# Antibody variants against a bacterial DUF1902 protein

The target is a bacterial DUF1902 domain-containing protein. Its binding site combines a largely hydrophobic helix face, neighboring strands and loops bearing acidic side chains.

Target sequence: METIINIHIEKLPEGVYLATSEDIQGLVAQGRTISETLEIARDVAKKLIEAGQKNDNKEVHVQDSFDYPLVVGM

Starting antibody Fv: VH: QVQLVQSGAEVKKPGSSVKVSCKASGYTDELYTDSWVRQAPGQGLEYLGIIIPVVDQILYNEKFKGRVTITADKSTSTAYMELSSLRSEDTAVYYCARHRIQIFGKGKNTNVWGQGTMVTVSS VL: DVVMTQSPLSLPVTLGQPASISCRSSQSLVLGKRNTYLYWFQQRPGQSPRRLIYKASNRDSGVPDRFSGSGSGTDFTLKISRVEAEDVGVYYCMQDLHVHPTFGQGTKLEIK

Predicted starting complex, target first:
């Protein structure tokens, strides 16, 4: 089962990337590239959502349609 | 309710290190962050860094350029902040603060601070 | 770093009168459609900071309704409708959207 969360990416002064989410307030993840940062954020988000679902309240947040920016390495 | 109790005041010489502890008690789950903030005498608040223990994520304020180390021991519900290569400018009260993580707006939105730990750096 | 600028830095107020504190951010604190990452803290003399307002306008539990927050984008205001003796202290705004949290310089509220 999939759920969508929104991720905010910001490049830090030291040249790495920071991910945060308004859907999971307190999520932080950092990586050397945008792609790496998103992979770490996905893993962190999964673990936080799973920890929150220990109370048996499962929520799935999926939209029927949406725009998705795809990061492509060149 | 959650309470944060910090270790006692410390007097340090320049060039040494200090490690401040922050022990949580009361009800808690694993959905939280612990932040460290300091306040020099008569001055404002300065952020040092944050840890999310359940996922072992740590971020630092770049200003401290590797002088700050933040760790946690989940088995004792204790967070630690270590500041190395101390200078007189590091004289401050050091606070830990805990924020409960909210997922899709669910869960309590709580923010709790420790009592502070005075660190004095003098020769 | 995002610069948070408070005004005034010193605020003497007559007991029972209103008080207003401004906070300006060097960057917008709005993300998405509705979330504003601006927070207000109170630090009474000799105490740890206490969060009063989260997300610009939401009072924390136990905060009296004489405290209110408003603003959007880069300009924010904390208001106290009727100042009481227990309100003495320093008030800080904080942003928690960009890079790392940063605080305003503080506004010292005193009863004159």
């Amino acid at each position: 089962m999939e759920t969508i969360i929104n991720i905010h990416i910001e490049k830090l002064p030291e040249g790495v990337y920071l991910a945060t989410s308004e859907d999971i307030q307190g999520l932080v993840a950092q990586g050397r590239t945008i792609s790496e940062t998103l992979e770490i954020a996905r893993d962190v988000a999964k673990k936080l959502i799973e920890a929150g679902q220990k109370n048996d309240n499962k929520e799935v947040h999926v939209q029927d349609s949406f725009d998705y920016p795809l990061v492509v390495g060149m | 309710q959650v309470q944060l109790v910090q270790s006692g005041a410390e007097v340090k010489k320049p060039g040494s290190s200090v490690k401040v502890s922050c022990k949580a008690s009361g009800y808690t789950d694993e959905l939280y962050t612990d932040s460290w903030v300091r306040q020099a005498p008569g001055q404002g608040l300065e952020y040092l860094g944050i840890i999310i223990p359940v996922v072992d994520q740590i971020l630092y304020n770049e200003k401290f350029k590797g002088r700050v180390t933040i760790t946690a021991d989940k088995s004792t519900s204790t967070a630690y902040m270590e500041l190395s290569s101390l200078r007189s400018e590091d004289t401050a009260v050091y606070y830990c603060a805990r924020h409960r993580i909210q997922i899709f707006g669910k869960g309590k939105n709580t923010n709790v601070w420790g009592q502070g730990t005075m660190v004095t750096v003098s020769s | 770093d995002v610069v948070m600028t408070q005004s005034p830095l010193s605020l003497p107020v007559t007991l029972g009168q209103p008080a207003s504190i401004s906070c300006r951010s060097s960057q917008s604190l709005v993300l998405g459609k509705r979330n504003t990452y601006l927070y207000w803290f109170q630090q009474r003399p000799g105490q740890s900071p206490r969060r009063l307002i989260y997300k610009a306008s939401n009072r924390d539990s136990g905060v009296p309704d004489r405290f209110s927050g408003s603003g959007s984008g880069t300009d924010f205001t904390l208001k106290i409708s009727r100042v009481e003796a227990e309100d003495v202290g320093v008030y800080y705004c904080m942003q928690d959207l960009h890079v790392h949290p940063t605080f305003g310089q503080g506004t010292k509220l005193e009863i004159k």

The structures and binding effects described here may be plausible, but all are computed rather than measured. Antibody residues carry HC (heavy chain) or LC (light chain), and residues without a prefix belong to the target. Numbering runs sequentially along each chain.

## 1. HC Q102K

HC Q102K is predicted to bind about as well as the start, which remains the running best. Both glutamine and lysine at this CDR-H3 position form a backbone-to-backbone hydrogen bond with Gln25. That bond needs no particular side chain, which probably explains the tolerance.

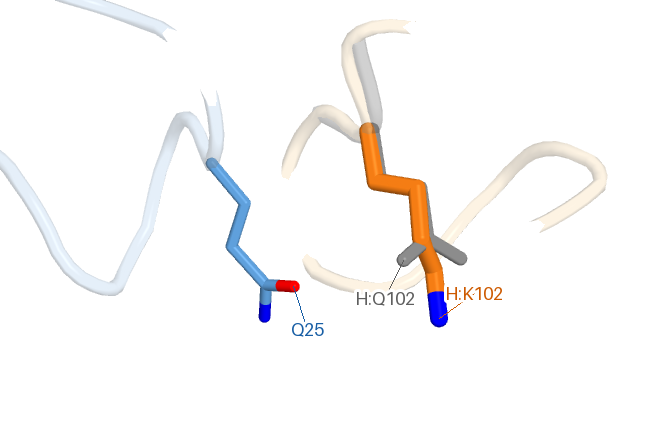
HC Q102K beside Gln25, with the old side chain gray, the new one orange and the target blue. Throughout, dashed lines are the polar contacts of just the one model drawn; the text follows the consensus of the predictions, so the two can differ.

## 2. LC R34G

LC R34G is computed to be favorable and becomes the running best. Neither residue at this CDR-L1 position contacts the target consistently, but nearby LC Tyr37 gains a hydrogen bond to Glu22. The benefit may be indirect, with flexible glycine letting the loop settle differently.

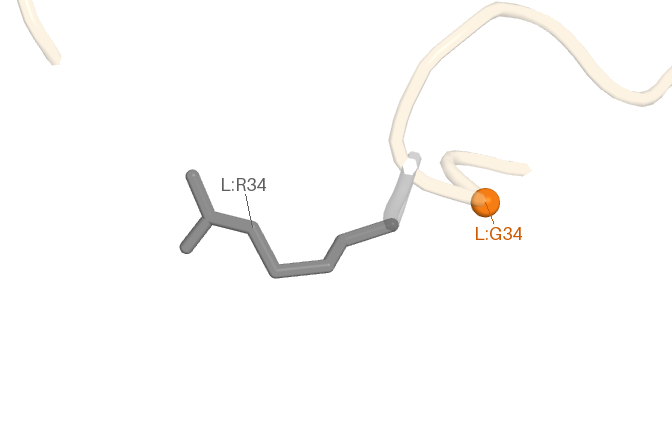
LC R34G, with no target residue near enough to draw.

## 3. HC I103T

With HC I103T, the antibody is predicted to bind far more weakly, and the mutation is dropped. HC Ile103 in CDR-H3 rests against Ile24 and Ile49. The threonine variant cannot be placed reliably, so its contacts are unknown, but a smaller, polar side chain plausibly suits this hydrophobic patch poorly.

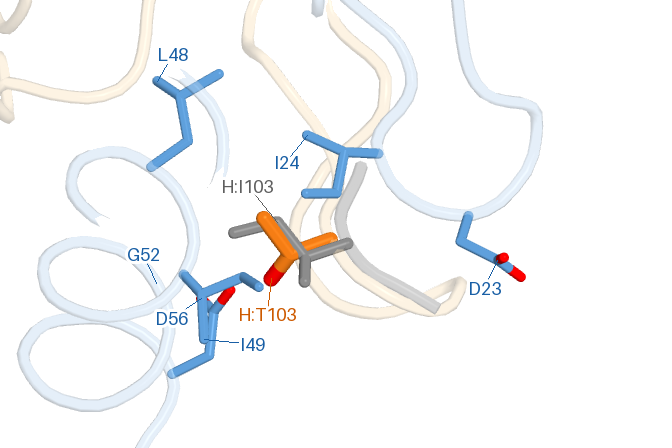
HC I103T with target residues including Ile24, Leu48 and Ile49.

## 4. LC L31R

LC L31R is predicted to bind worse than the running best. In CDR-L1, leucine lies against His8 and Glu22. Arginine stays against His8 and hydrogen-bonds to it and Thr20, but gives up Glu22, while HC Leu31 loses Gly52. The new bonds may not repay the lost packing and the cost of drawing a charge out of water.

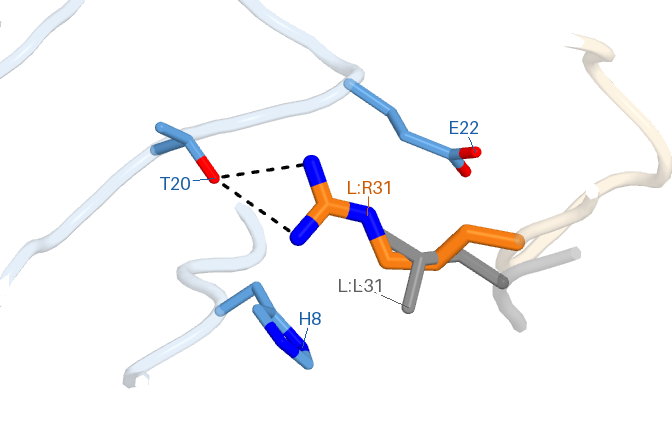
LC L31R near His8, Thr20 and Glu22.

## 5. HC Q57I + LC V99R

HC Q57I + LC V99R is predicted to bind more tightly, so both mutations carry forward. In CDR-H2, HC Gln57 touches Val28, whereas isoleucine meets Val44 on the helix. In CDR-L3, LC Arg99 keeps valine's backbone hydrogen bond to Glu10 and contact with Leu12, adding contact with Pro13 and a salt bridge to Glu14. Both suit their surroundings chemically, and the candidate cannot separate their contributions.

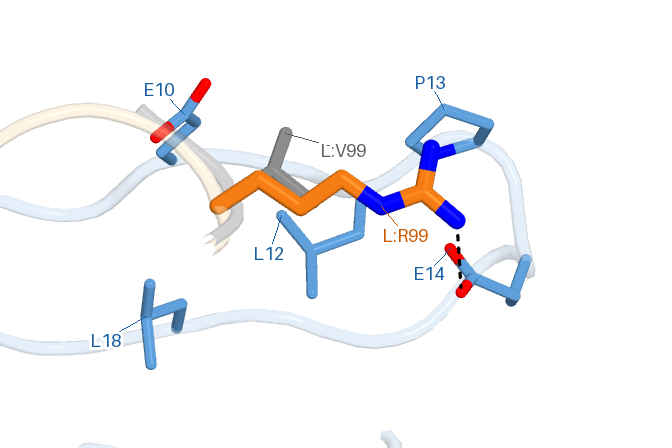
LC V99R among Glu10, Leu12, Pro13, Glu14 and Leu18.

## 6. HC I52Y

HC I52Y is computed to be strongly unfavorable and is set aside. Isoleucine in CDR-H2 sits against Val28. Tyrosine retains that contact, touches Gly26 and hydrogen-bonds to its backbone, but LC Arg99 loses its bond to Glu10. The bulky ring may disturb how both chains sit on the target.

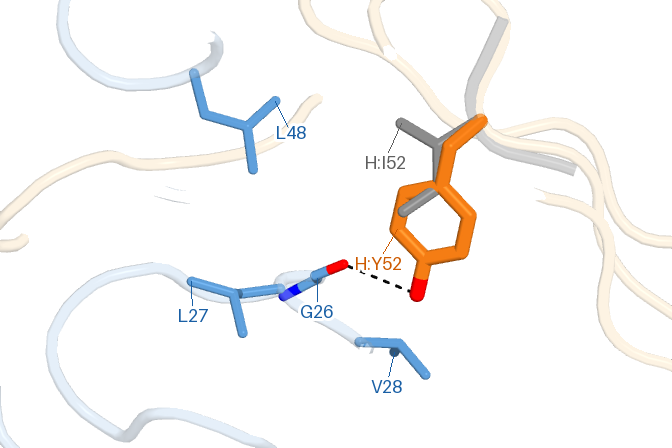
HC I52Y beside Gly26, Leu27, Val28 and Leu48.

## 7. LC Y39F

LC Y39F is computed to be roughly neutral, leaving the running best unchanged. This CDR-L1 tyrosine only grazes Gln25, and phenylalanine makes no lasting contact, so the hydroxyl appears to contribute little.

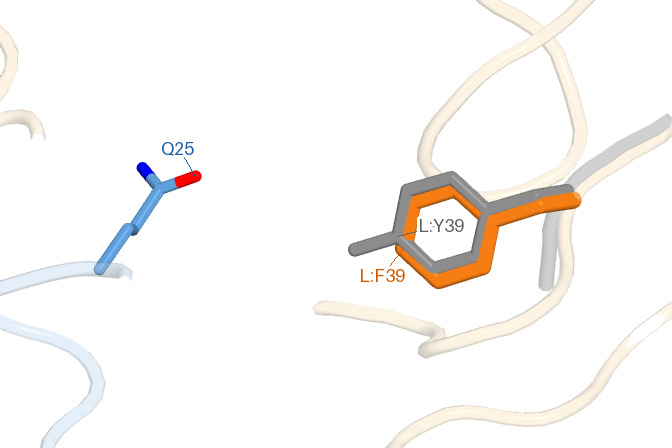
LC Y39F near Gln25.

## 8. HC I103P

The HC I103P candidate is predicted to bind much worse. In the running best, isoleucine contacts Ile24, Leu48 and Ile49, while proline reaches only Ile24. HC Lys106 also loses its salt bridge to Glu59. Gains elsewhere, including a salt bridge from HC Arg100 to Asp56, apparently cannot compensate. Proline probably underfills the patch and may also bend the loop.

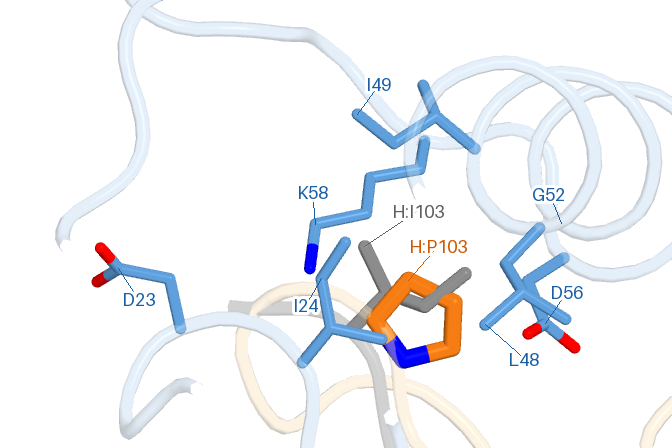
HC I103P with target residues including Ile24, Leu48, Ile49 and Asp56.

## 9. HC I57M

HC I57M is predicted to bind about as tightly as the running best, and isoleucine stays. Methionine exchanges the Val44 contact for Val28 and Ala29, suggesting that this position accepts more than one hydrophobic arrangement.

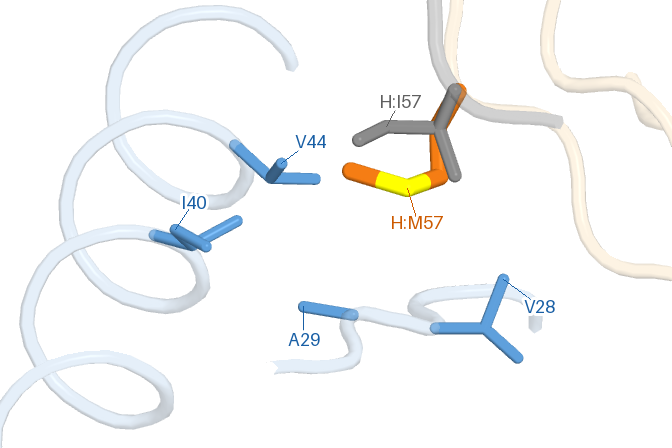
HC I57M among Val28, Ala29, Ile40 and Val44.

## 10. LC K33N

LC K33N is computed to be unfavorable and is not kept. This CDR-L1 lysine touches Asn6 and Glu22, makes a backbone hydrogen bond to Glu22 and forms a salt bridge with Asp23. Asparagine touches and hydrogen-bonds to Glu22 alone, while LC Asn35 and LC His98 lose packing against Glu22 and Glu10, respectively. The acidic loop seems to favor lysine's reach and charge.

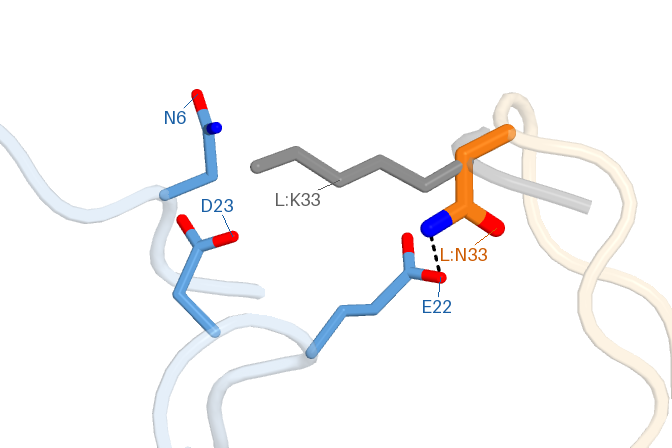
LC K33N beside Asn6, Glu22 and Asp23.

## 11. HC E30P + HC L59N

With HC E30P + HC L59N, the antibody is predicted to bind far worse. In CDR-H1, HC Glu30 contacts Ala51 and pairs with Lys54, whereas uncharged proline merely brushes Ala51. In CDR-H2, HC Leu59 covers Val28 and Gln30, which asparagine scarcely reaches. HC Ile52 also loses Val28. Either the missing salt bridge or the thinner packing could matter, and neither mutation is retained.

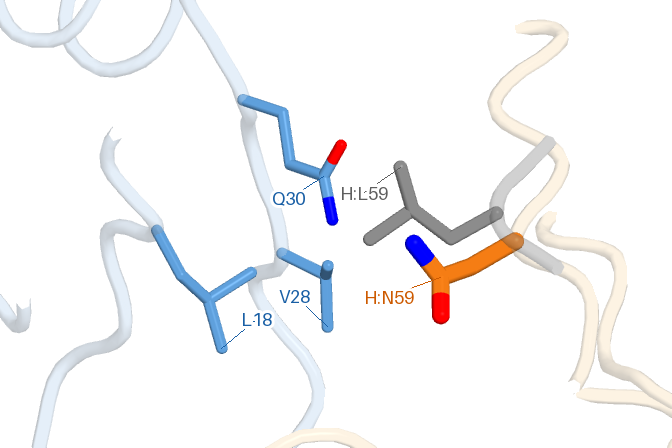
HC L59N near Leu18, Val28 and Gln30.

## 12. HC V54L

HC V54L is predicted to bind better and joins the running best. Valine in CDR-H2 skims Leu48, and the longer leucine skims Lys47, Leu48 and Ala51. Such light contacts hardly explain the result alone, but HC Ile57 also gains Val28, so the loop as a whole may fit more closely.

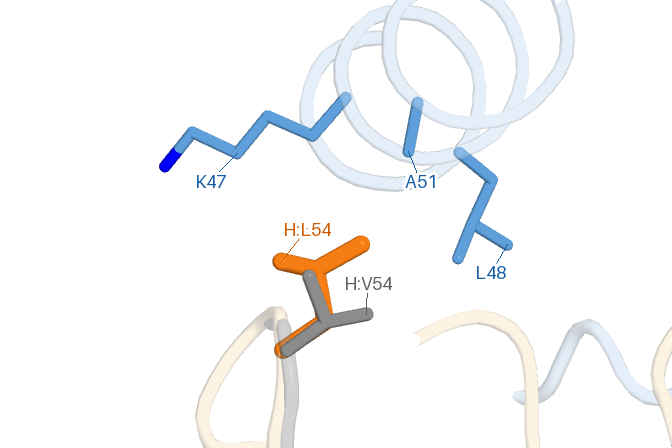
HC V54L beside Lys47, Leu48 and Ala51.

## 13. LC G32Y + LC K33N

LC G32Y + LC K33N is predicted to bind more weakly and is dropped. In CDR-L1, glycine's backbone hydrogen bond to Glu22 gives way to faint tyrosine contacts with Asn6 and His8. Asparagine again lacks lysine's salt bridge to Asp23 and only rests against Glu22. LC Tyr37 and LC Lys55 gain polar contacts with Glu22, apparently too little to compensate. Since LC K33N alone is unfavorable in the earlier prediction, tyrosine need not be responsible.

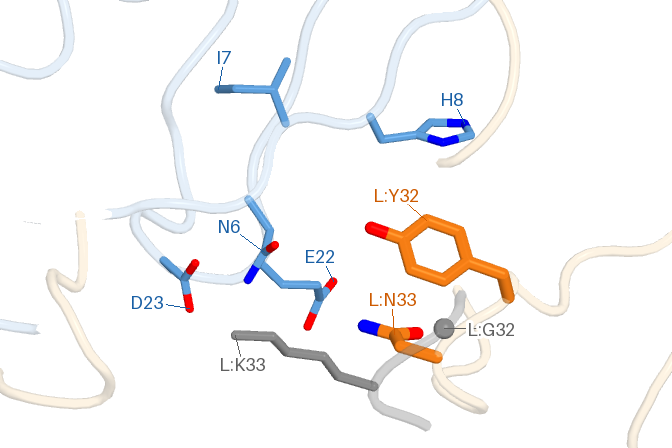
LC G32Y + LC K33N with Asn6, Ile7, His8, Glu22 and Asp23.

## 14. LC L97K + LC R99H

The CDR-L3 pair LC L97K + LC R99H is computed to be highly unfavorable. Leucine lightly touches His8 and Glu10, while lysine finds no stable partner. Histidine gives up all of arginine's contacts, including the Glu14 salt bridge, and lies against Val28 instead. HC Ile52 loses Val28 and HC Leu59 loses Gln30, suggesting a broad shift that cannot be assigned to either mutation alone.

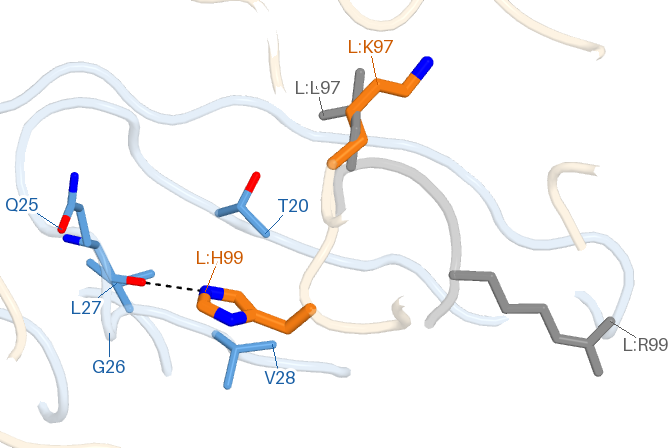
LC L97K + LC R99H near Thr20 and Gln25 through Val28, with the old binder overlaid on the new pose.

## 15. HC V55Q + HC I103W

HC V55Q + HC I103W is predicted to bind much more weakly. In CDR-H2, valine contacts Val44 and Lys47, but glutamine keeps only Val44. Tryptophan retains Ile24 but trades Leu48 and Ile49 for a more polar stretch between Gly52 and Val60, hydrogen-bonding to Asp56. HC Glu30 loses its salt bridge to Lys54. The ring may be too large for isoleucine's niche, though glutamine could share responsibility.

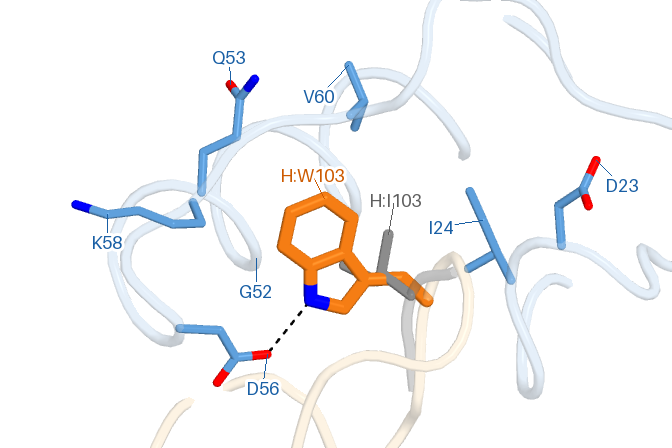
HC I103W with target residues including Ile24, Gly52, Asp56 and Val60.

## 16. HC I52A

HC I52A is predicted to bind far worse than the running best. Alanine loses isoleucine's Val28 contact and finds no replacement. HC Thr33 also loses Gly26, HC Ile101 loses Leu48, and LC Gly32 loses its bond to Glu22. Together with the tyrosine candidate, this suggests a need for a medium-sized hydrophobic side chain.

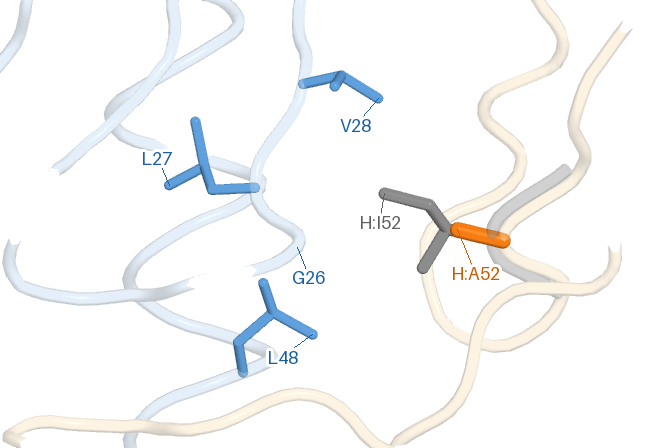
HC I52A beside Gly26, Leu27, Val28 and Leu48.

## 17. LC Y37E + LC R99V

LC Y37E + LC R99V is computed to be strongly unfavorable, so the running best stands. Tyrosine in CDR-L1 lies against Glu22, while glutamate makes no persistent contact, perhaps because like charges repel. Valine loses arginine's contacts and meets Val28, rather than Glu10 and Leu12 as in the starting antibody. Several HC contacts change too, suggesting a shifted pose to which either mutation may contribute.

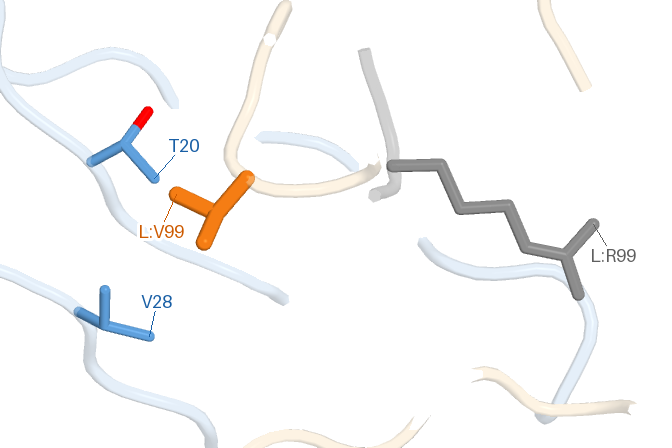
LC R99V near Thr20 and Val28, with the old binder overlaid on the new pose.

## The resulting design

The overall best is candidate 12, which carries HC V54L + HC Q57I + LC R34G + LC V99R. It is predicted to bind far more tightly than the start, with a confidently modelled interface.

Final sequence: VH: QVQLVQSGAEVKKPGSSVKVSCKASGYTDELYTDSWVRQAPGQGLEYLGIIIPLVDIILYNEKFKGRVTITADKSTSTAYMELSSLRSEDTAVYYCARHRIQIFGKGKNTNVWGQGTMVTVSS VL: DVVMTQSPLSLPVTLGQPASISCRSSQSLVLGKGNTYLYWFQQRPGQSPRRLIYKASNRDSGVPDRFSGSGSGTDFTLKISRVEAEDVGVYYCMQDLHRHPTFGQGTKLEIK

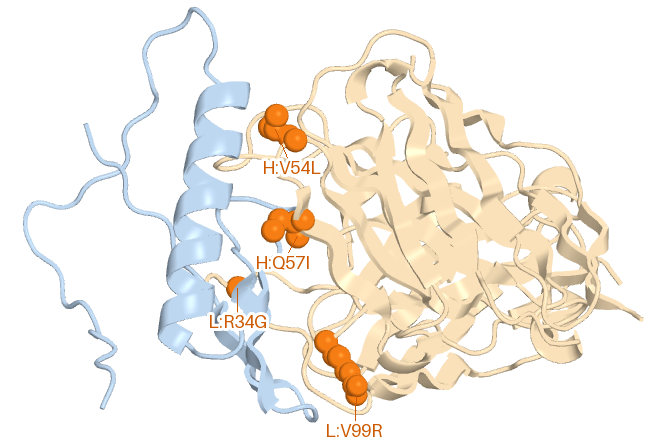
The final complex, with the target pale blue, the binder pale orange and side chains that differ from the start as orange spheres.

## What this target wants

The predictions favor aliphatic HC side chains over the target's hydrophobic surface. The clearest cases are HC Ile103 against Ile24, Leu48 and Ile49, and HC Ile52 against Val28. Around them, the favored arrangement has HC Leu54, HC Val55, HC Leu59 and either isoleucine or methionine at HC position 57. CDR-H3 also holds the target's loop through backbone bonds from HC Gln102 to Gln25 and HC Phe104 to Asp23.

Around this core, the predictions favor complementary charges, with LC Lys33 at Asp23 and, on evidence from paired mutations only, LC Arg99 at Glu14 and HC Glu30 at Lys54. Positive charge seems to need a suitable partner, since leucine is preferred to arginine at LC position 31, and glycine at LC position 34.

They argue against shrinking, greatly enlarging or adding polarity to the core isoleucines, and more tentatively against placing an acid beside Glu22. Extra hydrogen bonds are not expected to improve binding when they come at the expense of the existing fit.